# Designing a minibinder against a DUF6484 domain-containing protein

The target is a DUF6484 domain-containing protein from Burkholderiales.

Target sequence: MQSRAAVLRSEPLPSVVVGELIAITDDGATPLVLYPGQPGTAALRARSVLDLHGAHIGAQVTLMFENGDAALPIVTGVLRPAAGWPLADRPDQVQLDSDGQRMLVSAKKELTLRCGKASITLTEAGKVLIQGSYVSSRSTGVNRIKGGSVQLN

Starting binder sequence: SRLRRAIIRLKAILEIYLENPDLGMSERFLARVLSAARGIARETGSERLARVAREIREAHGRDPARMRRAMAEGVAILRRMLQ

Backbone model:
């Protein structure tokens, strides 16, 4: 009678492997990872289920493997640093990513996109304020402006 | 081991930058690379790797060809340590 404890896990790879994101190449298309026990000592090309950015380089990542192949990692997540959330080393910066289908950004009172003196502000009262030293609006189709009144200087 | 993992990590980083010259190494990332190289050099007694770290620091932002030669020498040293 064989004990269940005598059955060792040899194949496939563990359900979760924790590695490190070392670089992102090919203009963001190709993450490169390292993980303990990987084949070889060179960084492995990985695919990803999430958008990876430069701020993620150096972070620990969770990995799955295509068909259990140790040479074909897929990044499934980025482990958060103990220092917190979101971008702790960039306190004056926020990065927003989406899956390319839809992005909704909402706030109850006010939403502002600002870079220096240029801004776009949406308010709870329904104002849309566009301010800058230079503002350009261009369309290959209709560029429509309608309101109860329109003031031009 | 921890030392072996550090060697593999530094080697992989240097290889990536050699293979992708347009990536550019920021001052923050350079500091991490130099810290890793000096730490490995200290633990292994490698004066050659310590010299490579100095060459990388001196060439960074000034002499791209010298920088690349130093990084290539670093990879060769680190690869030998893993044999």
């Amino acid at each position: 009678m064989q004990s269940r404890a005598a059955v060792l896990r040899s194949e496939p790879l563990p359900s979760v492997v924790v590695g490190e994101l070392i670089a992102i190449t090919d203009d963001g298309a190709t993450p490169l990872v390292l993980y303990p026990g990987q084949p070889g000592t060179a960084a492995l090309r990985a695919r990803s289920v999430l958008d990876l950015h430069g701020a993620h380089i150096g972070a620990q990542v969770t990995l799955m493997f295509e068909n259990g192949d140790a040479a074909l990692p897929i990044v499934t997540g980025v482990l958060r640093p103990a220092a917190g959330w979101p971008l702790a080393d960039r306190p004056d910066q926020v990065q927003l990513d989406s899956d390319g289908q839809r992005m909704l950004v909402s706030a109850k009172k006010e939403l502002t996109l600002r870079c220096g003196k240029a801004s776009i502000t949406l308010t709870e009262a329904g104002k849309v304020l566009i301010q800058g030293s230079y503002v350009s609006s261009r369309s290959t189709g209709v560029n429509r402006i309608k309101g109860g009144s329109v003031q031009l200087n | 081991s921890r030392l072996r993992r550090a060697i593999i990590r530094l080697k992989a980083i240097l290889e990536i930058y050699l293979e992708n010259p347009d990536l550019g190494m920021s001052e923050r990332f350079l500091a991490r690379v130099l810290s890793a190289a000096r730490g490995i050099a200290r633990e292994t007694g490698s004066e050659r790797l310590a010299r490579v770290a100095r060459e990388i620091r001196e060439a960074h932002g000034r002499d791209p060809a010298r920088m690349r030669r130093a990084m290539a020498e670093g990879v060769a040293i680190l690869r030998r340590m893993l044999q």

All structures and binding effects described here are computed predictions, not measurements.

## Step 1

Problem: What does replacing I with W at position 8, in the binder's first helix, do?

Solution: The variant ranks worse than the start, which remains the working design. Binder I8 rests against target L34 and T41, whereas the W8 variant cannot be placed reliably. The indole ring may be too bulky here.

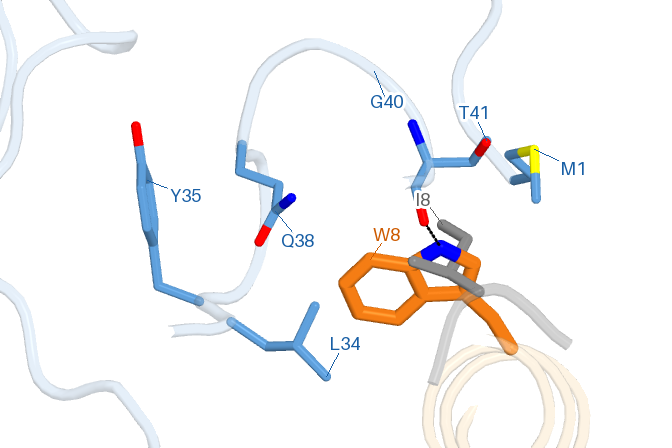
I to W at position 8, with the old side chain gray, the new one orange and target residues, including L34 and T41, blue. Each close-up shows one of several predicted models, with close polar atoms joined by dashes; the text follows the consensus of the predictions, so the two can differ.

## Step 2

Problem: How does the binder fare with R to K at position 9, H to Y at position 60 and P to E at position 64?

Solution: Predicted affinity is higher, and all three are carried forward. In the first helix, K9 keeps the arginine's salt bridge to target E20 and its packing against E20 and L34, and also reaches target I22. Positions 60 (a loop) and 64 (the fourth helix) make no lasting target contact. The added packing may help, but its effect is not isolated.

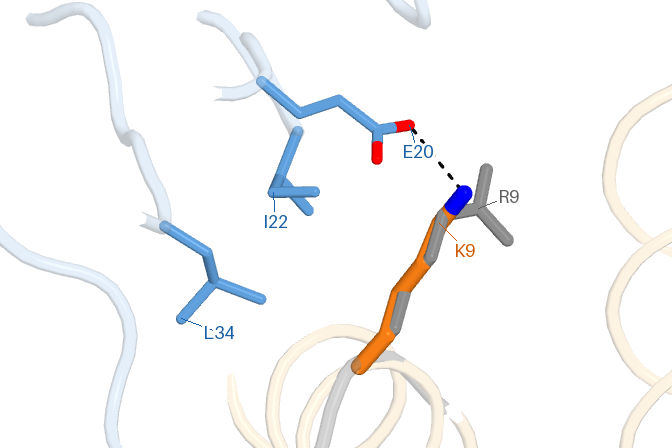
R to K at position 9, beside target E20, I22 and L34.

## Step 3

Problem: What follows from A to V at position 12 and L to G at position 82?

Solution: Predicted affinity decreases sharply, so both are dropped. Binder A12 in the first helix meets target L34, and L82 in the fourth meets target T41; the variant has no dependable binding mode. Valine may crowd the interface, while glycine removes a side chain and may loosen its helix.

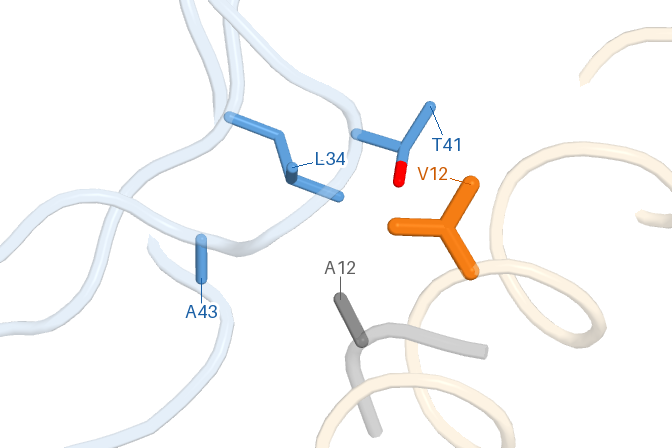
A to V at position 12, near target L34, T41 and A43.

## Step 4

Problem: What is the effect of K to N at position 9?

Solution: It is predicted to be strongly deleterious, and K9 stays. No convincing complex emerges. Asparagine, short and uncharged, probably can neither replace the salt bridge to target E20 nor lie across I22 and L34.

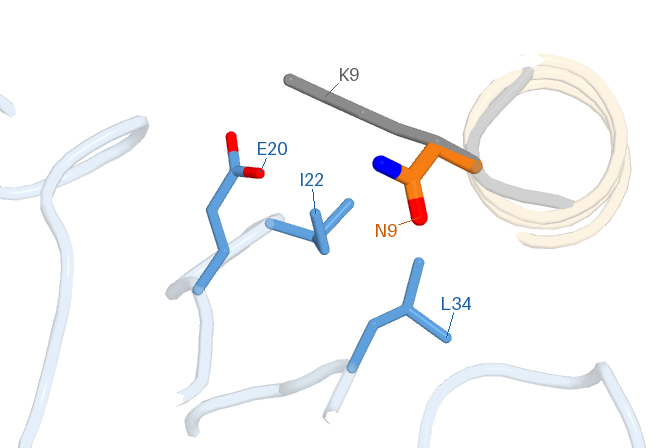
K to N at position 9, overlaid on the earlier design's pose, with target E20, I22 and L34.

## Step 5

Problem: How does I to T at position 8 compare?

Solution: It ranks far worse and is discarded. The binder's placement becomes uncertain. Threonine is branched like isoleucine but smaller and polar, which suggests that the contact with target L34 and T41 benefits from nonpolar surface.

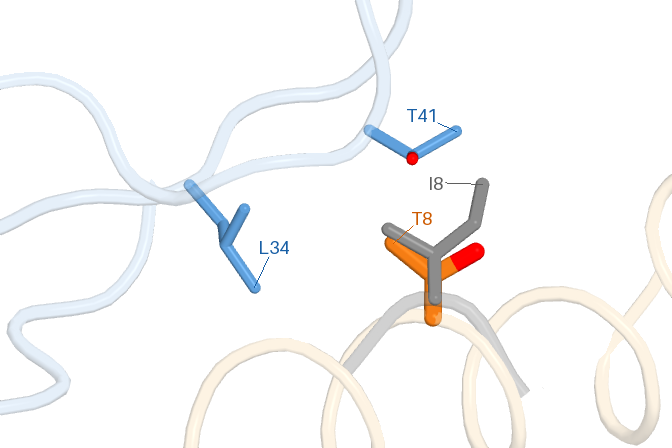
I to T at position 8, next to target L34 and T41.

## Step 6

Problem: What happens with A to W at position 12 and E to F at position 15, both in the first helix?

Solution: The modelled interface deteriorates greatly, and neither is kept. In the working design, A12 lies against target L34 and E15 grazes target A42; with both aromatic rings, no reliable arrangement is found. Crowding at position 12 is plausible, though F15 may contribute.

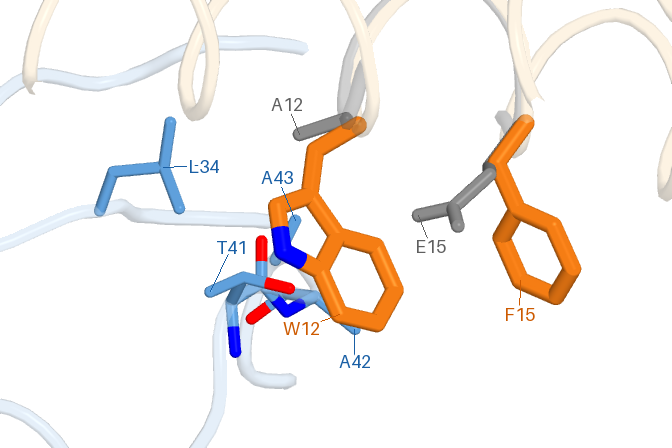
A to W at position 12 and E to F at position 15, overlaid on the earlier pose, with target L34, T41, A42 and A43.

## Step 7

Problem: What does F to Q at position 29, in the second helix, do?

Solution: Predicted affinity increases, and Q29 joins the working design. The aromatic ring and the polar amide each only brush target I57, so the contacts do not explain the gain.

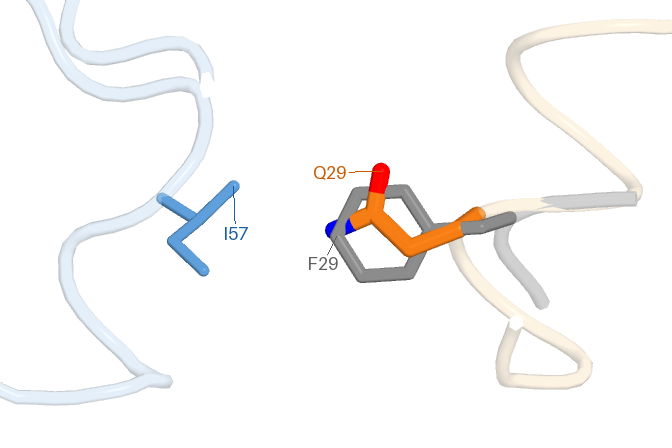
F to Q at position 29, near target I57.

## Step 8

Problem: What comes of K to M at position 9, E to N at position 15 and L to F at position 23?

Solution: Predicted affinity is much lower, and the set is dropped. The variant has no trustworthy placement. Binder E15 and loop residue L23 only skim target A42 and I24, respectively, while K9 pairs with target E20. Methionine's lack of charge is a likely cause, although the three effects cannot be separated.

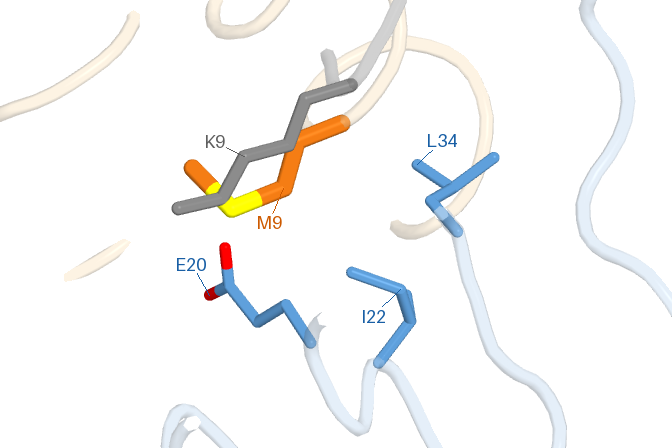
K to M at position 9, with target E20, I22 and L34.

## Step 9

Problem: How does I to Q at position 16, in the first helix, fare?

Solution: It ranks far worse, leaving the working design unchanged. Binder I16 sits among target I22, A23, L32 and A43, and the Q16 variant yields no credible complex. This nonpolar patch probably offers a buried amide too few hydrogen-bond partners.

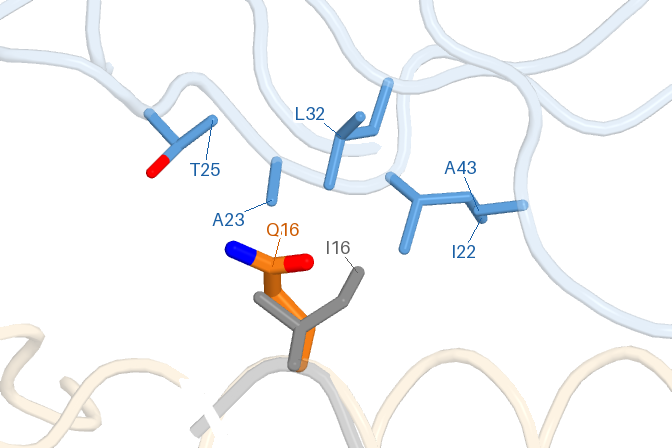
I to Q at position 16, among target I22, A23, T25, L32 and A43.

## Step 10

Problem: What about I to V at position 16, V to I at position 33 and R to E at position 79?

Solution: The combination is predicted to be roughly neutral and is not adopted. The shorter V16 keeps target L32 but loses I22, A23 and A43. Positions 33 and 79, in the second and fourth helices, have no persistent target contact before or after. Their individual effects could be small or could cancel that of V16.

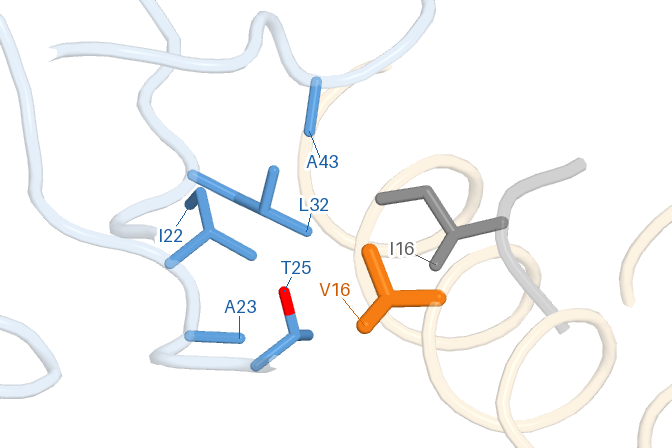
I to V at position 16, with target I22, A23, L32 and A43.

## Step 11

Problem: What does K to V at position 9 change?

Solution: Predicted affinity decreases, so K9 remains. V9 still touches target L34 but loses I22 and E20, salt bridge included. A new hydrogen bond from binder Q29 to the backbone of target I22 apparently does not make up for the lost charge and reach.

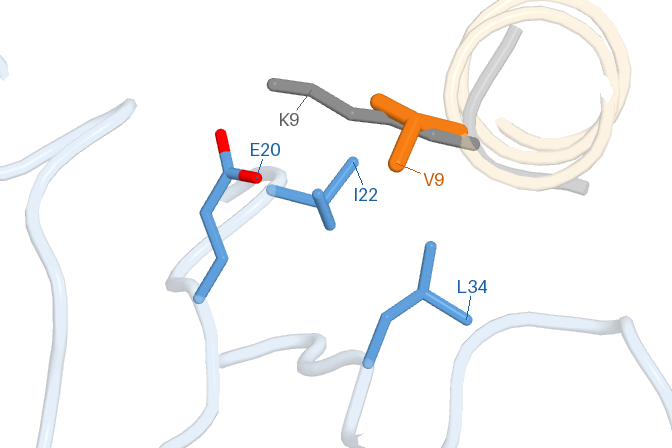
K to V at position 9, beside target E20, I22 and L34.

## Step 12

Problem: What does I to V at position 16 do alone?

Solution: It is predicted to be beneficial, and V16 is carried forward. Valine again touches only target L32, and binder K9 loses target I22, but binder Q29 gains a hydrogen bond to the I22 backbone. A smaller nonpolar side chain may let the helices settle differently. The result suggests that the other replacements in step 10 together offset this gain.

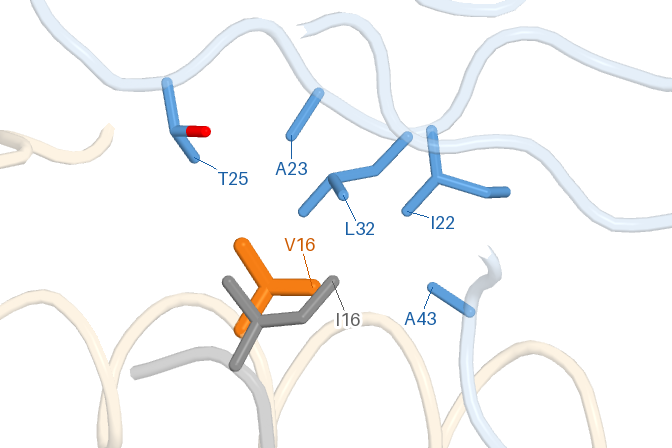
I to V at position 16, near target I22, A23, T25, L32 and A43.

## Step 13

Problem: How do A to M at position 12, E to Y at position 15 and V to Y at position 16 fare together?

Solution: They rank far worse, and none is kept. Binder A12 and V16 fit against target L34 and L32, respectively, with E15 just reaching target A42. The variant cannot be positioned with confidence, perhaps because larger side chains hold the first helix off the target.

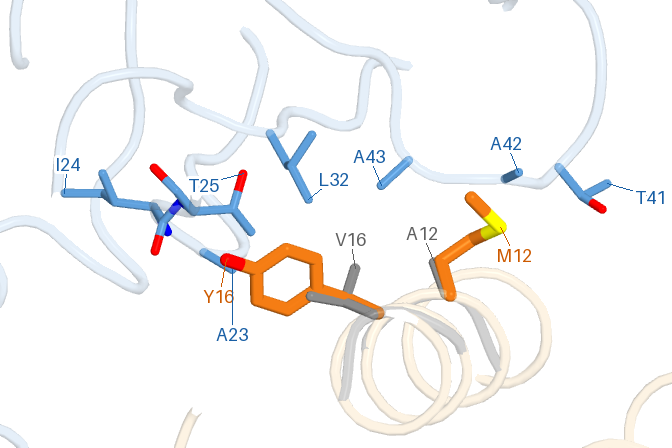
V to Y at position 16 and A to M at position 12, overlaid on the earlier pose, with target residues including A23, L32, T41 and A43.

## Step 14

Problem: What is the effect of A to L at position 12 alone?

Solution: Predicted affinity is far lower, and A12 stays. Alanine's close contact with target L34 gives way to an uncertain binding mode. Every enlargement tried here fares similarly, and this isolated one is the best evidence that space is tight.

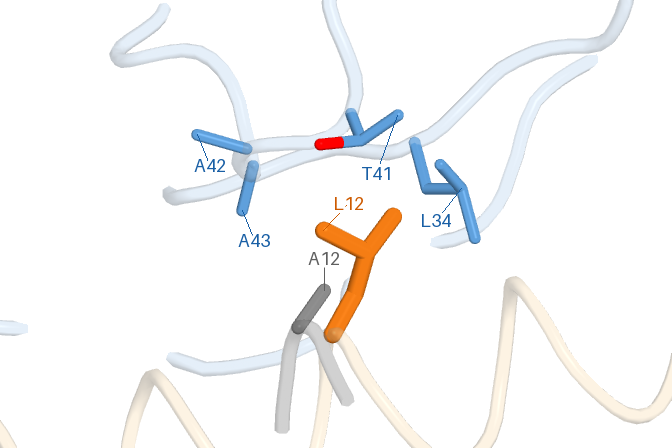
A to L at position 12, with target L34, T41, A42 and A43.

## Step 15

Problem: What follows from R to W at position 5 and K to R at position 9, both in the first helix?

Solution: The modelled interface improves, and both enter the working design. R5 has no stable partner on the target, whereas W5 spreads over target L34 and loop residues Y35, P36 and Q38. R9 retains the salt bridge to target E20 and contact with L34. Binder A12 gains target A42, while binder Q29 loses its hydrogen bond. The broad indole surface probably drives the gain, but it is not tested alone.

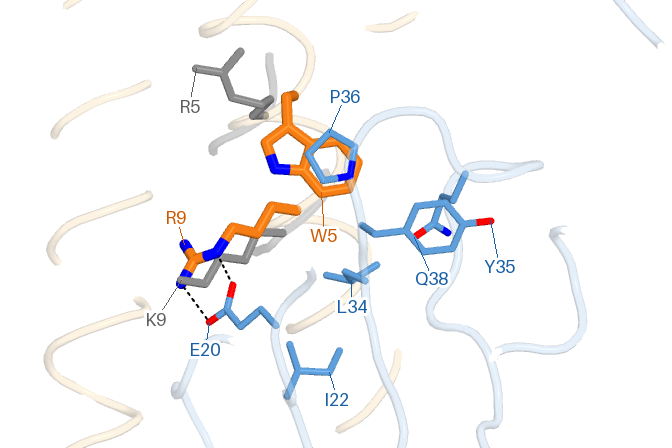
K to R at position 9 and R to W at position 5, with target E20, L34, Y35, P36 and Q38.

## Step 16

Problem: How does I to A at position 8 compare?

Solution: It is predicted to be deleterious, so I8 is retained. Isoleucine presses on target T41, while alanine hardly reaches T41 or L34. Binder K11 also loses its packing on T41 and its hydrogen bond to that residue's backbone, suggesting that I8 helps seat this target loop.

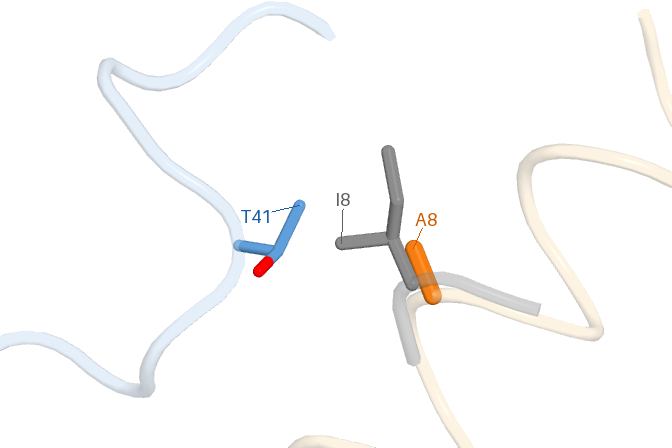
I to A at position 8, next to target T41.

## Step 17

Problem: What happens with N to Y at position 20, Q to M at position 29 and R to K at position 32?

Solution: Predicted affinity increases, and all three are kept. In a binder loop, Y20 lies against target T25, which N20 only grazes. In the second helix, position 29 trades target I57 for I22, a suitable nonpolar partner for methionine. K32 keeps the contact with target G58, adding a hydrogen bond to its backbone and a salt bridge to target E20. Binder Y17 gains a hydrogen bond to the target backbone at I22, and binder R28 loses one at I57. No single replacement can be credited.

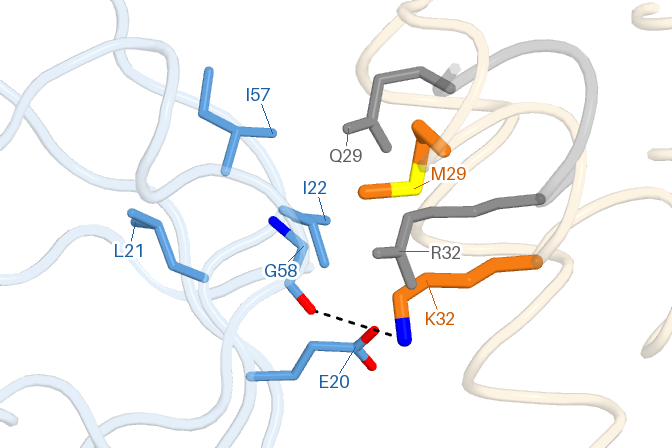
R to K at position 32 and Q to M at position 29, with target E20, L21, I22, I57 and G58.

## The final design

The design from step 17 is the best overall and ranks far better than the start, with a confidently predicted interface.

Final binder sequence: SRLRWAIIRLKAILEVYLEYPDLGMSERMLAKVLSAARGIARETGSERLARVAREIREAYGRDEARMRRAMAEGVAILRRMLQ

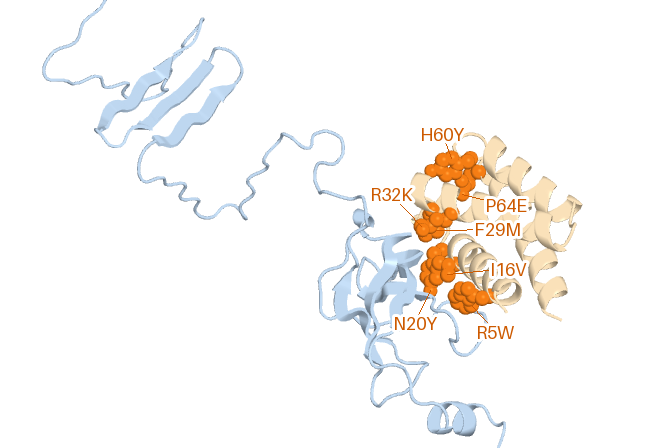
The final complex, with the target pale blue, the binder pale orange and side chains that differ from the start as orange spheres.

## What does this target want from a binder?

The predictions favor a first helix with a well-fitted nonpolar face over target I22, L32, L34 and the adjoining loop. On the binder, that means a broad aromatic at position 5, isoleucine at 8 and 13, alanine at 12 and a compact valine at 16.

They also favor long, positive side chains at binder positions 9 and 32, facing target E20. Binder K11, Y17, R28 and K32 add hydrogen bonds to the target backbone, while Y20 and M29 extend the packing. Support for W5, Y20, M29 and K32 comes only from combined replacements, and K11, I13, Y17 and R28 are never varied.

The predictions argue against enlarging position 12, removing the charge at 9, placing polar side chains at 8 or 16, and making position 8 much larger or smaller.